# A helical minibinder against the CshA ATP-binding domain

The starting design is a 75-residue minibinder that lays two helices against its target, the helicase ATP-binding domain of the ATP-dependent RNA helicase CshA from Limosilactobacillus reuteri.

Target sequence: IPMVLEGKDVIGQAQTGTGKTAAFGLPIIENVDTENPNIQAIIISPTRELAIQTQEELYRLGKDKHVRVQVVYGGADIRRQIKSLKQHPQILVGTPGRLRDHINRHTVKLDHIKTLVLDEADEMLNMGFLEDIESIIKETPDDRQTLLFSATMPPEIKRIGVQFMSDPETV

Starting design: GDERRREIQEKIERATLNIGFLISDFQKFAGEVQEEIENDEGDEEDKRAYVAEQRAEVIDEVQKNKNYIERLAAQ

Co-folded model of the target and the binder:
């Protein structure tokens, strides 16, 4: 999407299960500095299945540039995820609970994030992840691009737009 | 309409599968850690702490998925 390439914050409504990952993923991969060991983009997803699908697609899109993309999700052995994080992924995809856990144990640091993506934000709200999402967002720099994808816009999701996004374009 | 009901049912099925994955992954993890303890591999107290932390995380996330399913079913 051209607005993503321009660095603007974006709210994508009614976009589900389509070329969405390519639309936000290509600009993210373009902006990754592979010589920088810090996590530079984070995608927050409601479920393990969506997080894995997103990671797999981002890996394919960034393969020629050697972008390292890691996924984290609950239930899986955290020790293996910690070990993999030592390989310095530039892009991290995950579910809210496990992401918050990695942040709390300092195995994930988000202070160099250029892009934050909230994928299926209304679903994450409905699953009870609002507090986890807000905690994760607060660990990222204020000077970041934020992309929010949601099929519906209940008041709590609109508040995220007001509180954490900067003059977002709705598409 | 029928399309909205189908979308709701698909979301319920996805959340149900996610519960199953959370439980089965945790059971595999806990079994691996128990085996490590029995083989005297590393600090037992640290290993039990990892299991306890992941158990709490899994319980919380399973409950979130169950609550979500209940809300969807009420629609």
């Amino acid at each position: 999407i051209p607005m993503v390439l321009e660095g603007k914050d974006v709210i994508g409504q009614a976009q589900t299960g389509t070329g969405k990952t390519a639309a936000f993923g290509l600009p993210i991969i373009e902006n990754v500095d592979t010589e920088n060991p810090n996590i530079q983009a984070i995608i927050i997803s409601p479920t393990r299945e969506l997080a894995i699908q997103t990671q797999e697609e981002l890996y394919r899109l960034g393969k020629d540039k050697h972008v390292r993309v890691q996924v984290v999700y609950g239930g899986a052995d955290i020790r293996r995820q910690i070990k993999s994080l030592k390989q310095h992924p530039q892009i991290l995809v995950g579910t809210p609970g496990r992401l918050r856990d990695h942040i709390n144990r300092h195995t994930v640091k988000l202070d160099h994030i250029k892009t934050l993506v909230l994928d299926e934000a209304d679903e994450m709200l409905n699953m009870g992840f609002l507090e986890d999402i807000e905690s994760i967002i607060k660990e990222t720099p204020d000077d970041r691009q934020t992309l929010l994808f949601s099929a519906t816009m209940p008041p709590e999701i609109k508040r995220i737009g007001v509180q954490f996004m900067s003059d977002p374009e709705t598409v | 309409g029928d399309e909205r009901r189908r979308e709701i049912q698909e979301k319920i099925e996805r959340a149900t599968l996610n519960i199953g994955f959370l439980i089965s992954d945790f059971q595999k993890f806990a079994g691996e850690v128990q085996e490590e303890i029995e083989n005297d591999e590393g600090d037992e107290e640290d290993k039990r702490a990892y299991v306890a932390e992941q158990r709490a995380e899994v319980i919380d996330e399973v409950q979130k998925n169950k609550n979500y399913i209940e809300r969807l079913a009420a629609q």

Helix 1 of the binder makes several salt bridges, pairing Asp25 with target Arg48, Glu32 with target Arg80 and Glu36 with target Arg79. Helix 2 runs from the target's Ile78 and Arg79, past its Arg98 and Asp101, to the stretch between its Glu123 and Phe129. All structures and binding effects here are computed, and none has been tested by experiment.

Each round is compared with the reference, the best design so far, which at first is the starting design.

## Around target Arg79, Asn126 and the glycine loop

Round 1. What does Glu36Tyr/Arg71Gln, one mutation in each binder helix, do?

Prediction: The effect is strongly negative. In the reference, Glu36 forms a salt bridge with target Arg79, and Arg71 hydrogen-bonds to the backbone of target Asn126. The variant cannot be placed reliably on the target, so its contacts are unknown. Losing the charge pair is a plausible cause, but this round alone cannot separate the two mutations.

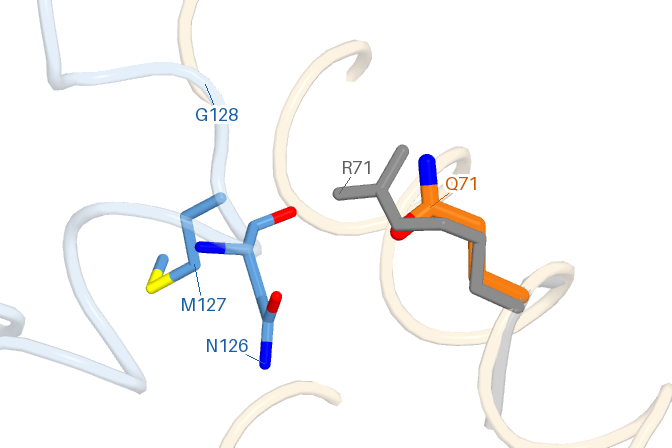
Arg71Gln, with the old side chain in gray, the new one in orange and target Asn126, Met127 and Gly128 in blue. Dashes in these pictures mark polar contacts in a single prediction; the text follows the consensus of the predictions, so the two can differ.

Round 2. How does Lys47His, in helix 2, fare?

Prediction: It is neutral, and the reference stays. Lysine holds a positive charge near target Arg79, whereas the mostly uncharged histidine hydrogen-bonds to that arginine. Losses elsewhere may offset this: binder Arg14 gives up its salt bridge to target Glu120, and binder Glu61 and Lys64 stop touching target Phe129 and Gly128, respectively.

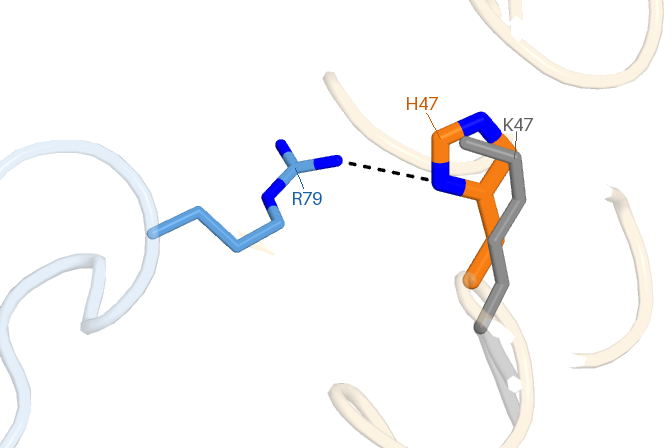
Lys47His beside target Arg79.

Round 3. What follows when Leu22Val/Glu36Asp shortens two side chains in helix 1?

Prediction: A large negative effect follows. Leu22 originally rests against Gly74 in the target's glycine loop, while Glu36 reaches target Arg79. The shorter replacements may fail to span those gaps, although the model offers no dependable arrangement in which to check either.

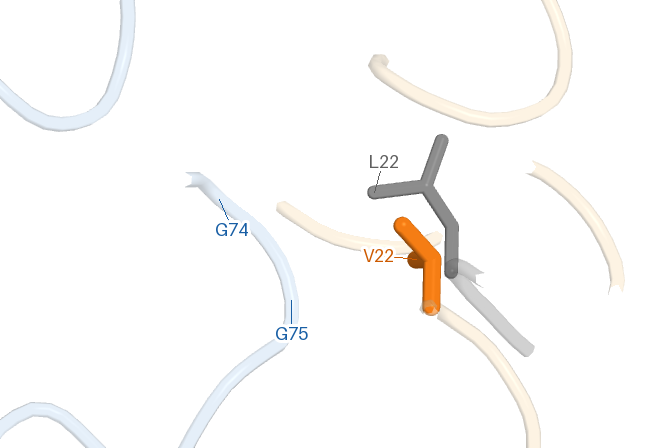
Leu22Val near target Gly74 and Gly75.

Round 4. What comes of Phe29Tyr, in helix 1?

Prediction: The result is negative. The phenylalanine ring lies against target Asp77, and with tyrosine the binder's placement becomes uncertain. The added hydroxyl may be hard to fit or to bury there, but no contacts are available to confirm that.

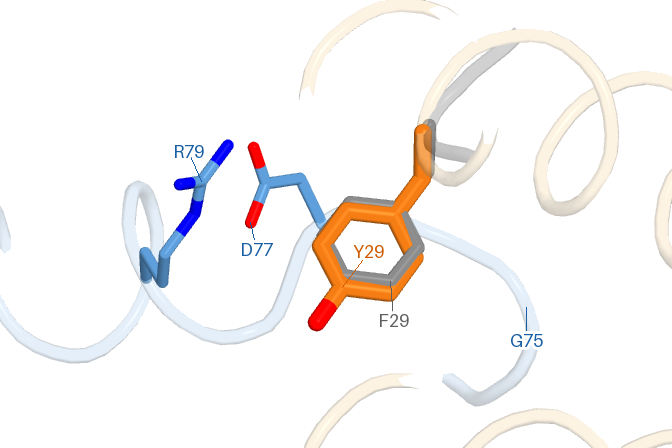
Phe29Tyr with target Gly75, Asp77 and Arg79.

## Target Arg48, Glu49 and the ends of the interface

Round 5. How does the design respond to Leu17Arg, in helix 1?

Prediction: The effect is strongly positive, and this variant becomes the reference. Leucine has no steady partner on the target, but the longer, positively charged arginine forms a salt bridge with target Glu49. Next door, binder Asn18 now touches target Thr47 and hydrogen-bonds to the backbone of target Arg48.

These gains appear to outweigh what is lost: the salt bridge from binder Arg14 to target Glu120, the contact of binder Lys64 with target Gly128, and the hydrogen bond from binder Tyr68 to target Glu123.

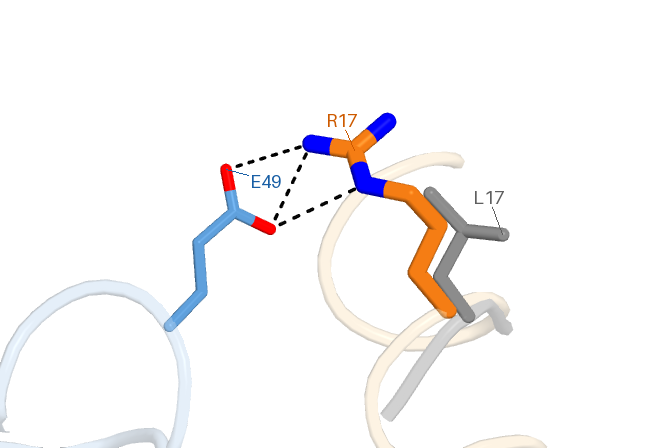
Leu17Arg beside target Glu49.

Round 6. What happens when Glu36Arg reverses a charge in helix 1?

Prediction: It has a negative effect. The salt bridge to target Arg79 disappears, and the new arginine sits near target Arg80, probably trading attraction for repulsion. Binder Gln54 also loses contact with target Ile78 and the backbone of target Gly75. New hydrogen bonds from binder Tyr50 to the target's Asp77 and Arg79 backbone do not seem to compensate.

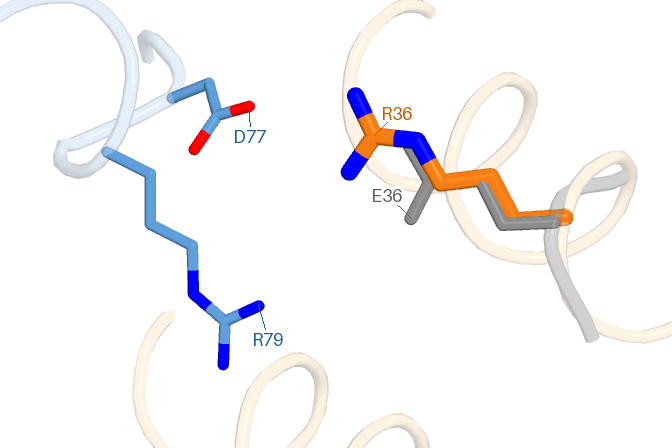
Glu36Arg with target Asp77 and Arg79.

Round 7. What does Arg71Gln, near the end of helix 2, do alone?

Prediction: The effect is neutral, so the mutation is not kept. Arginine hydrogen-bonds to the backbone of target Asn126, while glutamine only grazes that residue. The bond therefore looks dispensable, which points to Glu36Tyr as the likelier problem in round 1, although the reference has since changed.

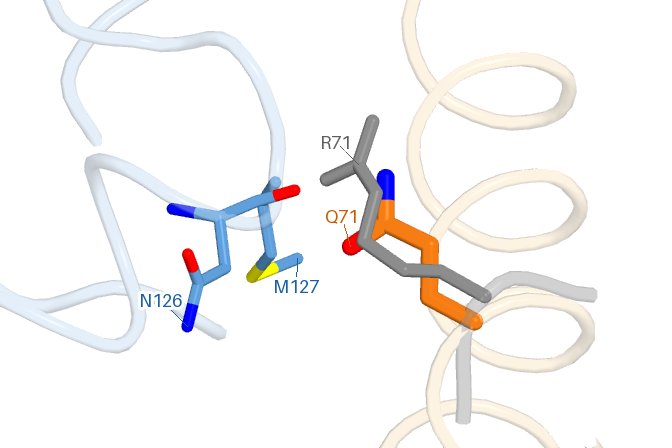
Arg71Gln near target Asn126 and Met127.

Round 8. What if Phe21Leu/Phe26Leu replaces two aromatic rings in helix 1?

Prediction: The pair comes out negative. Leu21 still lies against target Arg48, but Leu26 scarcely meets target Gly75, with which Phe26 shares a backbone-to-backbone hydrogen bond. Binder Asn18 loses its hold on target Thr47 and Arg48, and binder Leu22 leaves target Gly74.

Other contacts appear, including binder Lys11 against target Glu123 and binder Arg14 against target Thr47. The pattern suggests that the helix settles differently with smaller side chains, though neither mutation can be singled out.

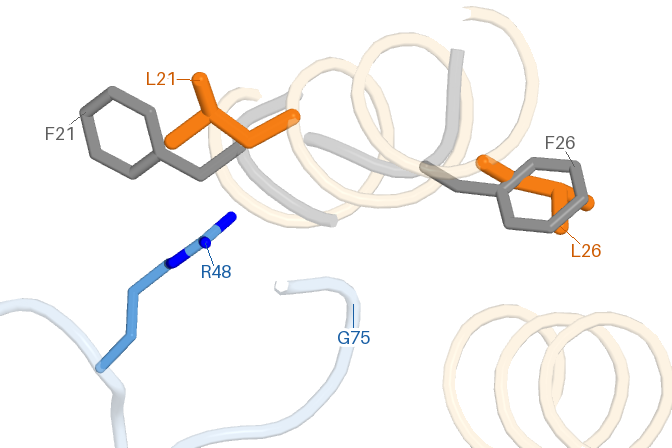
Phe21Leu/Phe26Leu with target Arg48 and Gly75.

## Target Asp101 and the surrounding patches

Round 9. What is the effect of Asp40Gly/Glu57Leu, in the binder's loop and helix 2?

Prediction: It is positive, and both mutations join Leu17Arg in the reference. Position 40 has no lasting target contact before or after. Glu57 pairs with target Arg98 but also lies near the like charge of target Asp101, whereas Leu57 rests against that aspartate without repelling it.

Binder Gln54 exchanges its hydrogen bonds to the target backbone at Gly75, Ala76 and Ile78 for bonds to target Arg98 and Asp101, and binder Asp25 gains contact with target Ala76. Relief of repulsion and this rearrangement could explain the gain, but the flexible glycine may also contribute.

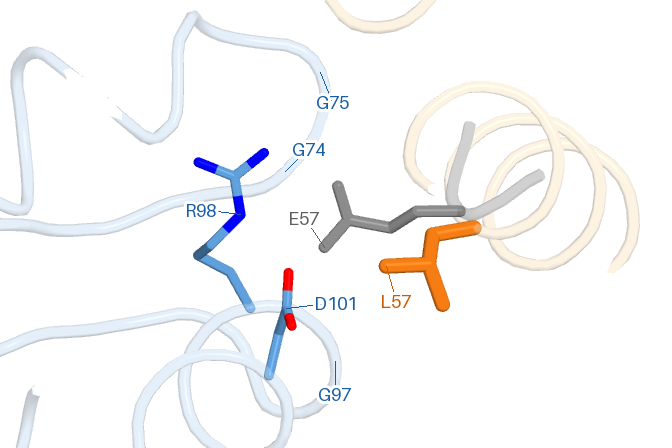
Glu57Leu among target Gly74, Gly75, Gly97, Arg98 and Asp101.

Round 10. How does Arg71Gln behave in this reference?

Prediction: Again the outcome is neutral, and arginine stays. This time glutamine preserves the hydrogen bond to the backbone of target Asn126. Since the mutation makes little difference with or without that bond, the bond probably adds little to predicted binding.

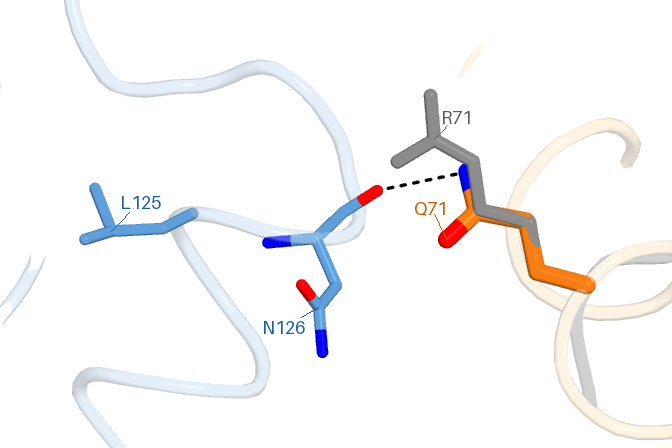
Arg71Gln near target Leu125 and Asn126.

Round 11. Where does Phe21Ser, in helix 1, leave the design?

Prediction: The change is negative. Like phenylalanine, serine touches target Arg48, and it adds a backbone hydrogen bond to it, while binder Arg14 regains its salt bridge with target Glu120. A broad ring can cover much more of an arginine side chain than serine can, and that coverage may be worth more than the added polar contacts.

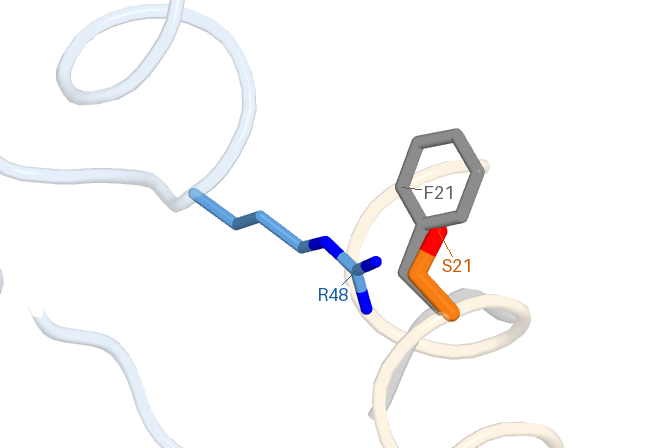
Phe21Ser beside target Arg48.

Round 12. What does Glu36Tyr do as a single mutation in helix 1?

Prediction: On its own, it has a negative effect. The salt bridge with target Arg79 gives way to a glancing contact from an uncharged ring. Together with Glu36Arg, this suggests that the basic patch favors an acid at binder position 36. Round 3 hints that length matters too, though a second mutation clouds that case.

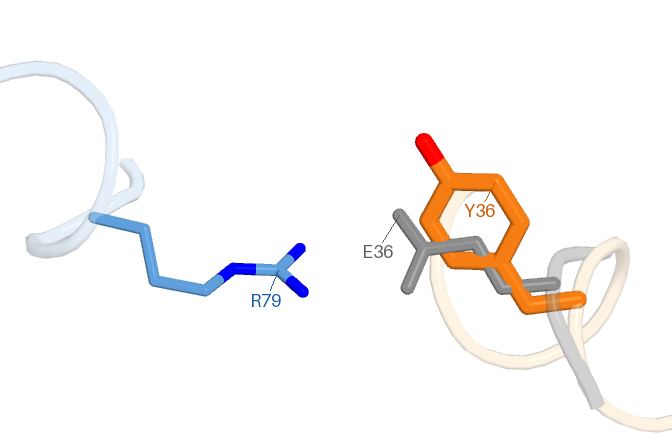
Glu36Tyr beside target Arg79.

## The target surface along helix 2

Round 13. What about Arg71Tyr, near the binder's C-terminus?

Prediction: The effect is neutral, leaving the reference unchanged. Tyrosine leans against target Asn126 instead of hydrogen-bonding to its backbone. Charged, amide and aromatic side chains all fare alike here, as might be expected at a tolerant edge of the interface.

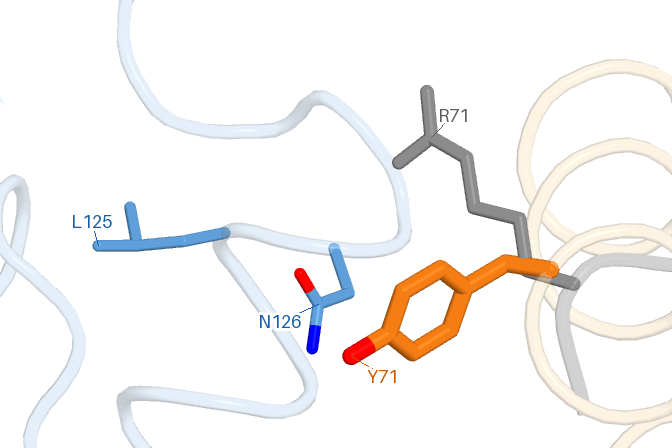
Arg71Tyr near target Leu125 and Asn126.

Round 14. What results when Tyr68Phe removes a hydroxyl from helix 2?

Prediction: This too is neutral, and tyrosine is retained. Both rings sit against target Glu123, Asn126 and Met127. The hydrogen bond from Tyr68 to target Glu123 is already absent in the reference, so the hydroxyl seems to have little to contribute.

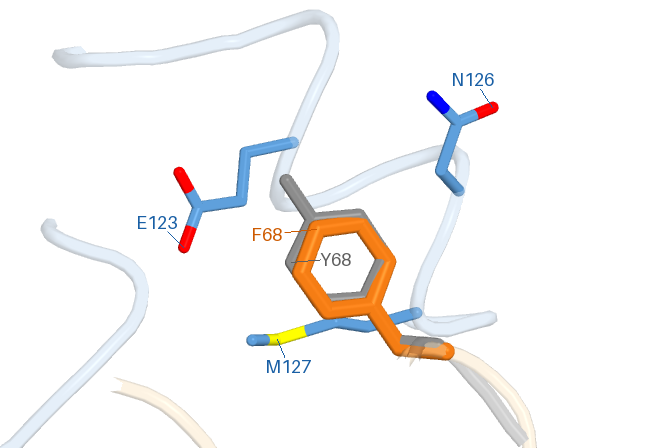
Tyr68Phe with target Glu123, Asn126 and Met127.

Round 15. How does Phe29His/Glu61Tyr, in helices 1 and 2 respectively, turn out?

Prediction: The combined effect is strongly negative. His29 keeps phenylalanine's contact with target Asp77 and adds a hydrogen bond to it. Tyr61 keeps glutamate's contact with target Phe129, reaches target Gly74 and Gly97, and hydrogen-bonds to the latter's backbone.

However, binder Gln54 and Leu57 both lose contact with target Asp101. The bulky tyrosine might displace helix 2, or histidine might be a poor substitute for the nonpolar ring. The round cannot distinguish these, but it shows that new local contacts need not improve the whole design.

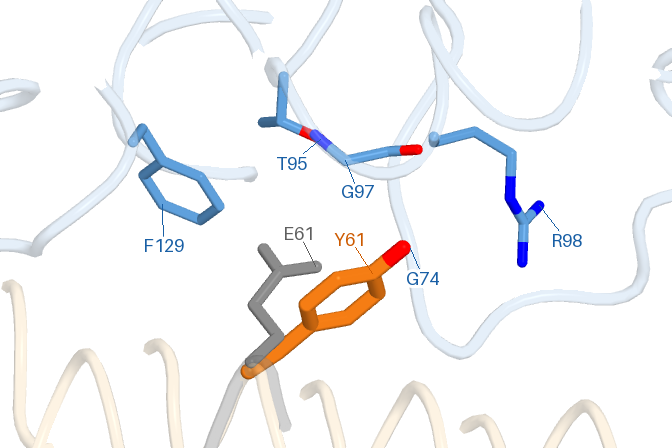
Glu61Tyr among target Gly74, Thr95, Gly97, Arg98 and Phe129.

Round 16. What does Tyr50Leu, in helix 2, bring?

Prediction: It brings a positive effect and enters the reference. Tyrosine lies against target Ile78 and Arg79, while leucine keeps only the contact with that arginine. A smaller side chain may fit more comfortably, but the contacts themselves do not explain the gain.

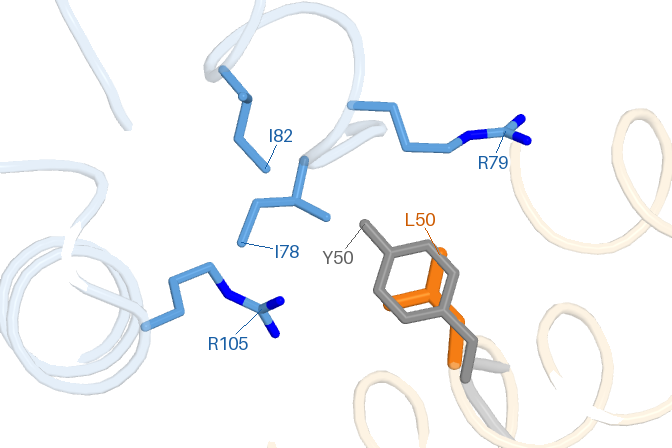
Tyr50Leu with target Ile78, Arg79, Ile82 and Arg105.

## The whole interface

The best design of the series carries Leu17Arg/Asp40Gly/Tyr50Leu/Glu57Leu. Relative to the start, the predicted effect is strongly positive, and the interface is modelled with confidence.

Final design: GDERRREIQEKIERATRNIGFLISDFQKFAGEVQEEIENGEGDEEDKRALVAEQRALVIDEVQKNKNYIERLAAQ

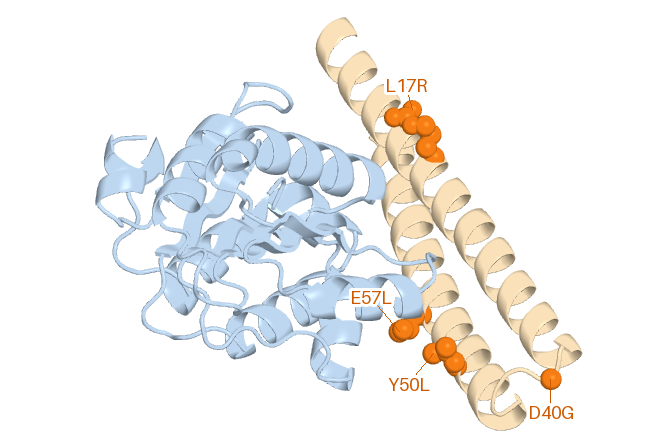
The final complex, with the target in pale blue, the binder in pale orange and the side chains that differ from the start as orange spheres.

On binder helix 1, the predictions favor long side chains of complementary charge: arginine at 17 for target Glu49 and glutamate at 36 for target Arg79. Between them, they favor phenylalanine at 21 against target Arg48 and at 29 against target Asp77. Binder Leu22 and Phe26 also seem worth keeping beside the glycine loop, although each is changed only alongside another mutation. The salt bridges from binder Asp25, Glu32 and Glu53 persist but are never tested directly.

On helix 2, the predictions favor leucine at 50 against target Arg79 and, in company with glycine at loop position 40, leucine at 57 against target Asp101, with binder Gln54 hydrogen-bonding to target Arg98 and Asp101. Binder positions 47, 68 and 71 tolerate the substitutions tried.

The choices to avoid, on these predictions, are a positive or aromatic side chain at binder position 36, a small polar one at 21, tyrosine at 29, and combinations that cost helix 2 its contacts with target Asp101.